# Minibinder design against an Amycolatopsis YceI-like protein

An exposed arginine, with a charged tip and a long stem to pack against, stood out from one strand of the target, a lipid/polyisoprenoid-binding YceI-like domain-containing protein from Amycolatopsis. Structures and binding effects were all evaluated computationally, and none was measured.

Target: MPAETRFLPAAGDLALADPSSMDIDGRYTVRPGRCVTELTTRLFGIRWPHARLTVDHAVFTVSAEGATLAVELATASLRTPFPLPAKVVTGQGGLCAGESPSLGFTSDEVRIQDGVHITGRVAIGDSARDLVLDGELRHPERGHVILWLRGTLPPPRRPLRTGNPIVRLLARRPIRVEFAAEFVR

Starting minibinder (93 residues): GDDDDEGEELRELVRAKKAQMAELERAARRARRDGVSLDEAKFELLELAERLPLVSYIDVREVLLEVFGISPDDDAFRERFHDAATEVHRRAQ

Modelled complex:
């Protein structure tokens, strides 16, 4: 029987564990208003905030076959004092802004061992980019999962064509992603 | 020229970022000096970051770690920071 490494709770958790709270399997959806995604970059040793994004929908599943994560962010919800993050993330000069496209992440593999490691792809319009997310999963009670994930999107292969030199400099930088969300089943 | 104007815009942006970070840092040190609890300080600084467009929530987290002397590996801090950040973000919507 292939051994899937069991997630080991903290020692105190084992001493007081409710057996139902140990059952992590299920299909979880994100709680509205209990999520935040922040995009930043670094230039000249300075962190520049680009966006906080609203989650339209997210699903996290855990089963005997493994775990999956899918997240949909609305690009129309992108709010930033600086327009760079939309252009850098979407790869389009107008944000995908002539339409109401989604920005989606779909996992290829999820590993839960001492933490969470997720590989997958970010879909931006018709293109896709690899993204690796690392972080933590908390299972505070039955039916509740908290994910706190971090990752970095590499810069786009093609430089943005823009007359704004500040945008051009920032668009060459990788984008740091931080995602935090509470999921319920 | 246009080149001089572009360079000045970048310098002004860097100055603005540094000024906003200094305001965040002063607020954190004031909260520590005044004995404000870490839980309350998290909300105060996150709410300040909503008013400072060049300050990220990540910046807030790092300033709190530094000023309050918290280990970056402190899981309880990270969880409570996430709770505060989601609530502040929700209120801003």
């Amino acid at each position: 029987m292939p051994a899937e490494t069991r997630f080991l709770p903290a020692a105190g958790d084992l001493a007081l564990a409710d057996p139902s709270s140990m059952d992590i399997d299920g299909r979880y959806t994100v709680r509205p208003g209990r999520c935040v995604t922040e995009l930043t970059t670094r230039l000249f040793g300075i962190r520049w905030p680009h966006a906080r994004l609203t989650v339209d929908h997210a699903v996290f599943t855990v089963s005997a076959e493994g775990a999956t994560l899918a997240v949909e962010l609305a690009t129309a919800s992108l709010r930033t004092p600086f327009p760079l993050p939309a252009k850098v993330v979407t790869g389009q000069g107008g944000l995908c802004a002539g339409e109401s496209p989604s920005l989606g992440f779909t996992s290829d593999e999820v590993r839960i061992q001492d933490g969470v490691h997720i590989t997958g792809r970010v879909a931006i319009g018709d293109s896709a980019r690899d993204l690796v997310l690392d972080g933590e999963l908390r299972h505070p009670e039955r039916g509740h999962v908290i994910l706190w994930l971090r990752g970095t999107l590499p810069p786009p292969r093609r430089p943005l064509r823009t007359g704004n030199p500040i945008v051009r400099l920032l668009a060459r930088r990788p984008i740091r992603v931080e995602f935090a969300a509470e999921f319920v089943r | 020229g246009d080149d001089d104007d572009e360079g000045e815009e970048l310098r002004e942006l860097v100055r603005a970022k540094k000024a906003q970070m200094a305001e965040l840092e002063r607020a954190a040190r004031r909260a520590r000096r005044d004995g404000v609890s870490l839980d309350e300080a998290k909300f105060e600084l996150l709410e300040l970051a909503e008013r400072l467009p060049l300050v990220s929530y990540i910046d807030v987290r790092e300033v709190l770690l530094e000023v309050f002397g918290i280990s970056p590996d402190d899981d309880a801090f990270r969880e409570r920071f996430h709770d505060a950040a989601t609530e502040v973000h929700r209120r801003a919507q």

That arginine, target Arg52, met binder helices 2, 3 and 4. Helix 1 covered a hydrophobic patch around target Ile46, Trp48 and Ile166. Each design was made from, and compared with, the best one so far, called the template.

## Helix 3 and its approach

The first mutant was p.Ile58Tyr; predicted target binding was greatly diminished. Ile58 had packed against target Arg47 and Glu178 and made a backbone hydrogen bond to Glu38. Tyrosine reached target Arg176 but lost that bond, suggesting that the ring held the binder's backbone away from the strand.

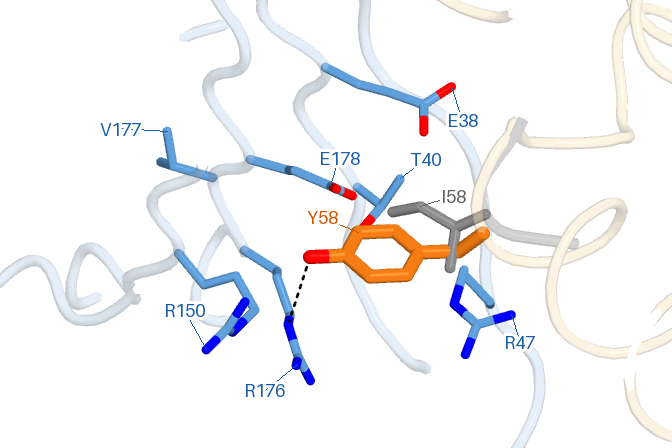
Close-up of p.Ile58Tyr near target Glu38, Arg47, Arg176 and Glu178, with the old side chain gray, the new one orange and target residues blue. Here and below, any dashes link polar atoms that lie close in one sampled model; a bond that most other predictions lack is treated as absent in the text.

The binder was altered by p.Ala49Gln/p.Ile58Met/p.Asp59Ala, and its predicted grip loosened sharply. No reliable pose emerged. Removing the salt bridge from Asp59 to target Arg47 may have contributed, but the mutations could not be separated.

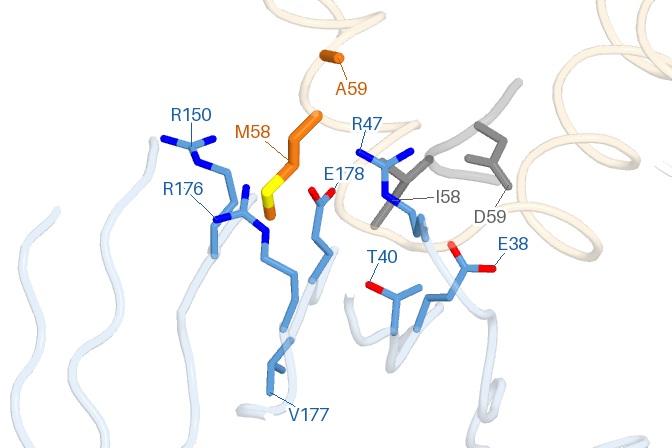
p.Ile58Met and p.Asp59Ala, laid onto the earlier pose, near target Glu38, Arg47 and Glu178.

Given p.Ser56Tyr, computed binding dropped steeply. Loop residue Ser56 had only grazed target Glu38, Thr40, Arg47, Pro49 and Arg52. The mutant could not be placed with confidence, perhaps because so many close neighbours left no room for a ring.

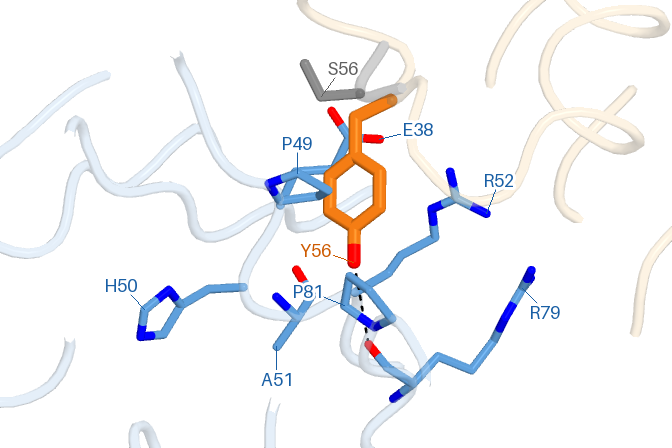
p.Ser56Tyr near target Glu38, Pro49 and Arg52.

Modelled engagement by the p.Ile58Ser variant persisted nearly unchanged. Serine kept the backbone bond to target Glu38 and the packing on Arg47, and added hydrogen bonds to Glu38 and Glu178. Isoleucine's bulk thus seemed dispensable, though the starting design remained the template.

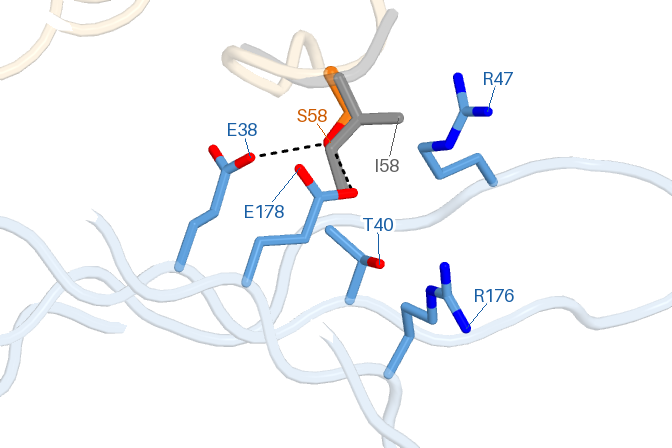
p.Ile58Ser near target Glu38, Arg47 and Glu178.

## Around target Arg52

In mutant p.His89Asn, predicted binding was enhanced. His89, on helix 4, had rested against target Val36 and Arg52. Asparagine hydrogen-bonded to Arg52 instead, and its small amide may have suited that cation better. Elsewhere, binder Glu79 gained a salt bridge to target Arg138, while binder Val55 lost its backbone bond to Arg52. This design became the template.

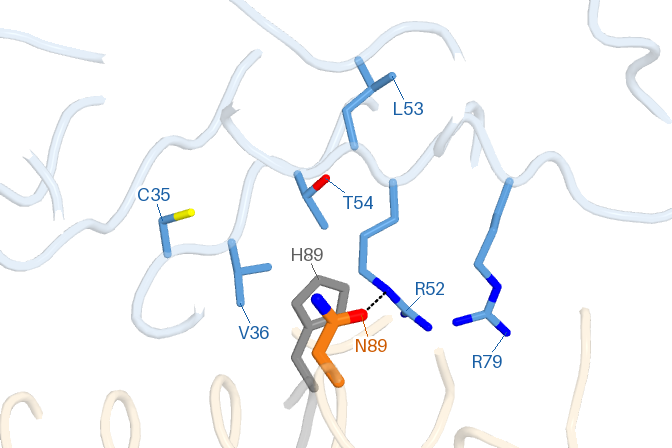
p.His89Asn near target Val36, Arg52 and Arg79.

With the binder altered by p.Tyr57Phe, the computed grip stayed much as it was. Both rings packed against target Glu38 and Arg52, and the backbone bond to Glu38 survived, so the hydroxyl appeared to add little. The template kept Tyr57.

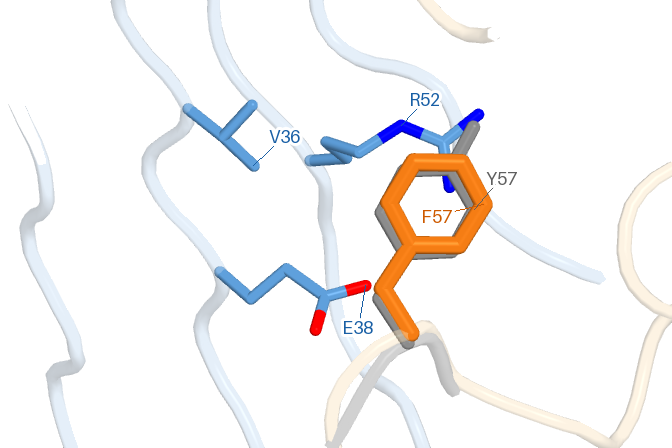
p.Tyr57Phe near target Val36, Glu38 and Arg52.

## Helices 1 and 2

Predicted binding, given p.Glu6Asp/p.Glu50Asp/p.Glu62Gln, fell heavily. The pose shifted, position 6 left target Pro165, and position 62 lost a marginal contact with Arg47. Glu50 had formed salt bridges with target Arg52 and Arg79, whereas Asp50 made only a backbone bond to Arg52. Shorter reach was a plausible cause, although no mutation was tested alone.

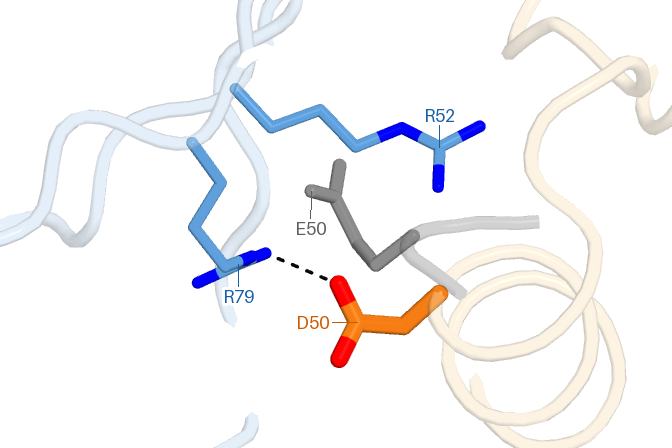
p.Glu50Asp near target Arg52 and Arg79, with the old binder laid onto the new pose.

Engagement by the p.Val14Ile/p.Lys17Trp/p.Ala85Asp variant waned greatly in the model. Val14 and Lys17 had covered target Ile46 and Trp48, and Lys17 had also bonded to the backbone of Arg47. In the different pose that resulted, Ile14 just brushed Ile46, and neither Trp17 nor Asp85 held a stable contact. Crowding was possible, but no single mutation could be blamed.

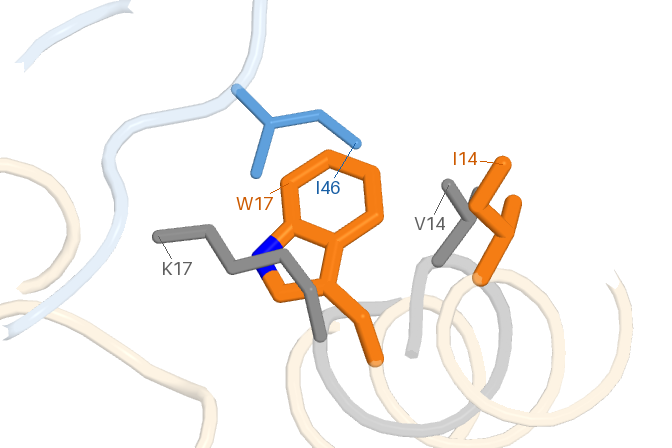
p.Val14Ile and p.Lys17Trp with target Ile46, the old binder laid onto the new pose.

Mutant p.Glu50Trp showed strongly diminished predicted binding. Tryptophan lay against target Arg52 and Arg79 but could not replace glutamate's salt bridges. This arginine pair apparently needed a countercharge more than a covering surface.

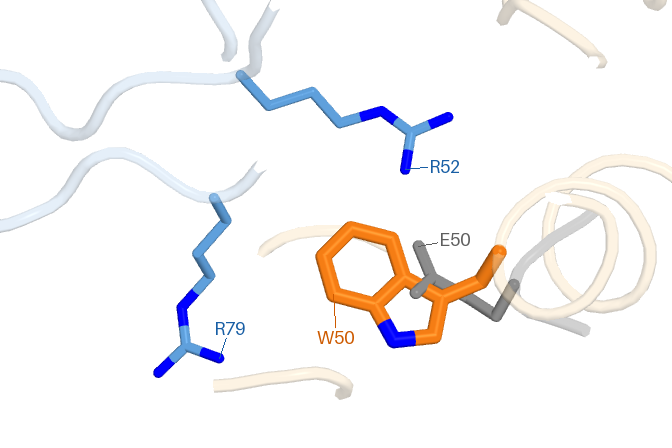
p.Glu50Trp beside target Arg52 and Arg79.

## Helices 3 and 4 along the strands

The binder was altered by p.Thr86Asp, which loosened its modelled grip considerably. Thr86 had hydrogen-bonded to target Arg34 and packed against Arg34 and Cys35. Aspartate touched Gly33 and Cys35 but made no salt bridge to Arg34, probably leaving a poorly compensated charge at the interface.

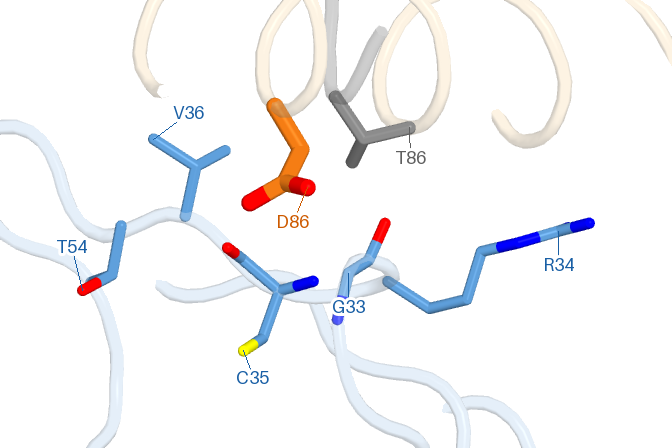
p.Thr86Asp near target Gly33, Arg34 and Cys35.

Given p.Arg61Trp, binding was predicted to drop sharply. Arg61 had formed a salt bridge with target Glu178, and tryptophan found no lasting partner. The lost charge pair was the likely cause.

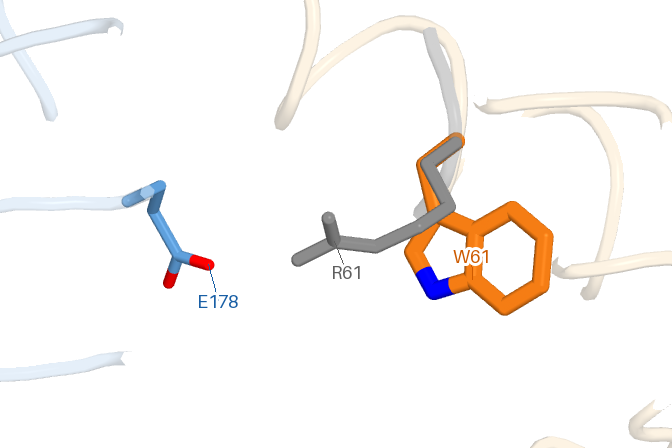
p.Arg61Trp with target Glu178.

Computed engagement by the p.Tyr57Lys variant waned. Lysine packed against target Val36 and Glu38 and kept its backbone bond to Glu38, but it replaced ring packing on Arg52 with a nearby positive charge. Binder Ile58 also lost its backbone bond to Glu38. Repulsion, loss of the ring or both could explain the decline.

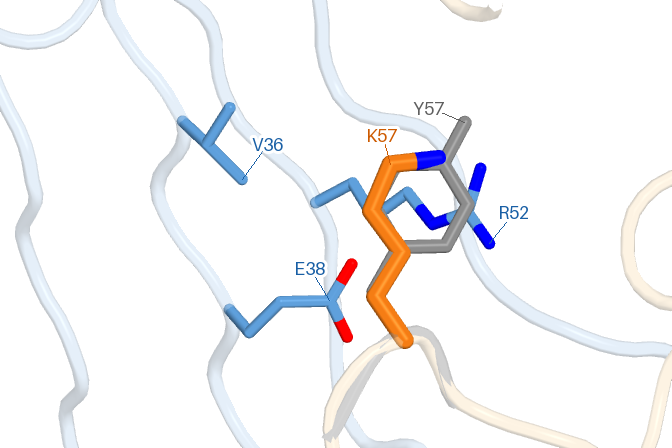
p.Tyr57Lys near target Val36, Glu38 and Arg52.

In mutant p.Ser56Ala/p.Ile58Ala/p.His82Phe, predicted binding was enhanced. Ala56 made only light contacts, as serine had, and Ala58 retained the backbone bond to target Glu38 and the packing on Arg47. His82 had hydrogen-bonded to target Arg34 and Glu182. Phenylalanine gave up those bonds but extended the packing from target Ala180, Ala181 and Glu182 to Arg34, Ile146 and Trp148. Binder Val55 regained its backbone bond to Arg52. Better hydrophobic burial may have helped, though the credit belonged to the set, which was carried into the new template.

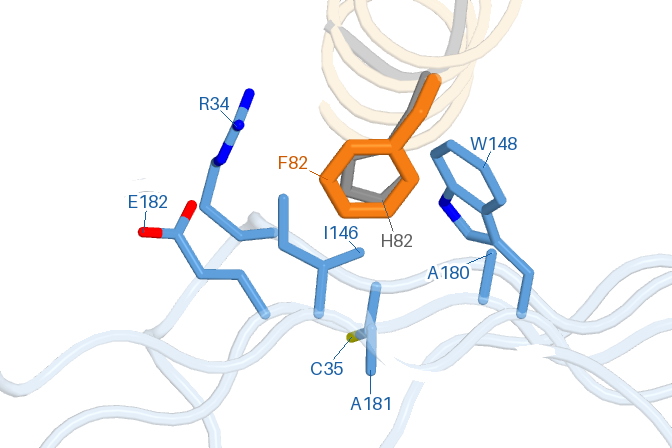
p.His82Phe among target Arg34, Ile146, Trp148, Ala180, Ala181 and Glu182.

## The flanks of the site

Altered by p.Asp75Glu, the binder kept about the same predicted grip. Either acid formed a salt bridge with target Arg138, so length seemed unimportant here. The template retained Asp75.

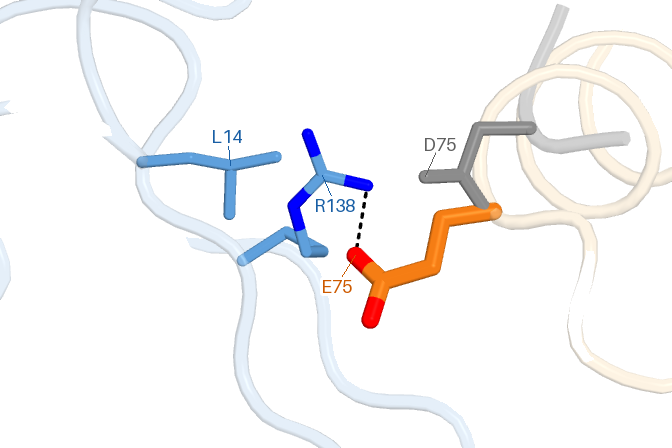
p.Asp75Glu near target Leu14 and Arg138.

Modelled binding, given p.Leu10Trp, stayed roughly level. Tryptophan kept leucine's contacts with target Phe44 and Ile166 and added Leu43 and Trp48. The contacts did not explain why this brought no gain, and the mutation was not adopted.

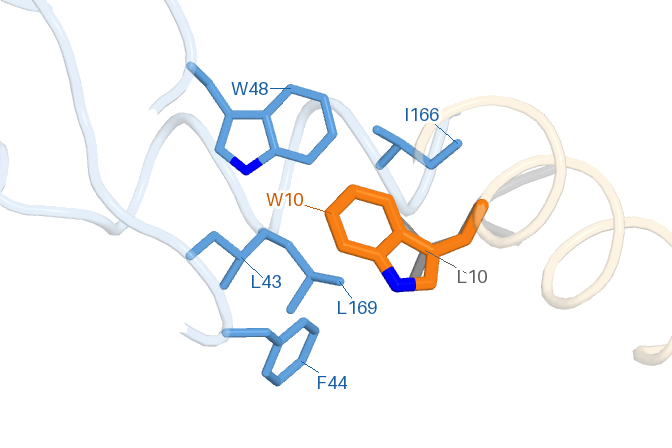
p.Leu10Trp among target Leu43, Phe44, Trp48, Ile166 and Leu169.

## The interface as a whole

The best design carried p.Ser56Ala/p.Ile58Ala/p.His82Phe/p.His89Asn. It had a confidently modelled interface and was predicted to bind far better than the starting minibinder.

Final sequence: GDDDDEGEELRELVRAKKAQMAELERAARRARRDGVSLDEAKFELLELAERLPLVAYADVREVLLEVFGISPDDDAFRERFFDAATEVNRRAQ

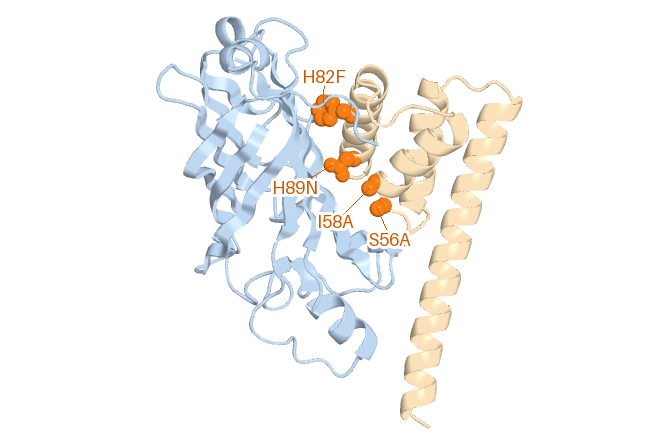
The final complex, with the target pale blue, the binder pale orange and side chains that differ from the start as orange spheres.

The predictions favored a binder that answered the target's charges: glutamate at 50 for target Arg52 and Arg79, arginine at 61 for Glu178, and either acid at 75 for Arg138. Along target Glu38, they favored an aromatic ring at 57 and backbone hydrogen bonds from 57 and 58, with small side chains sufficient at 56 and 58. On helix 4, they favored threonine at 86, asparagine at 89 and, as part of a combined change, phenylalanine at 82 against target Ile146 and Trp148. Binder Leu10, Leu13, Val14 and Lys17 covered the hydrophobic patch around target Trp48.

The predictions argued against tyrosine at 56 or 58, lysine at 57, aspartate at 86, and trading the salt bridges at 50 or 61 for tryptophan.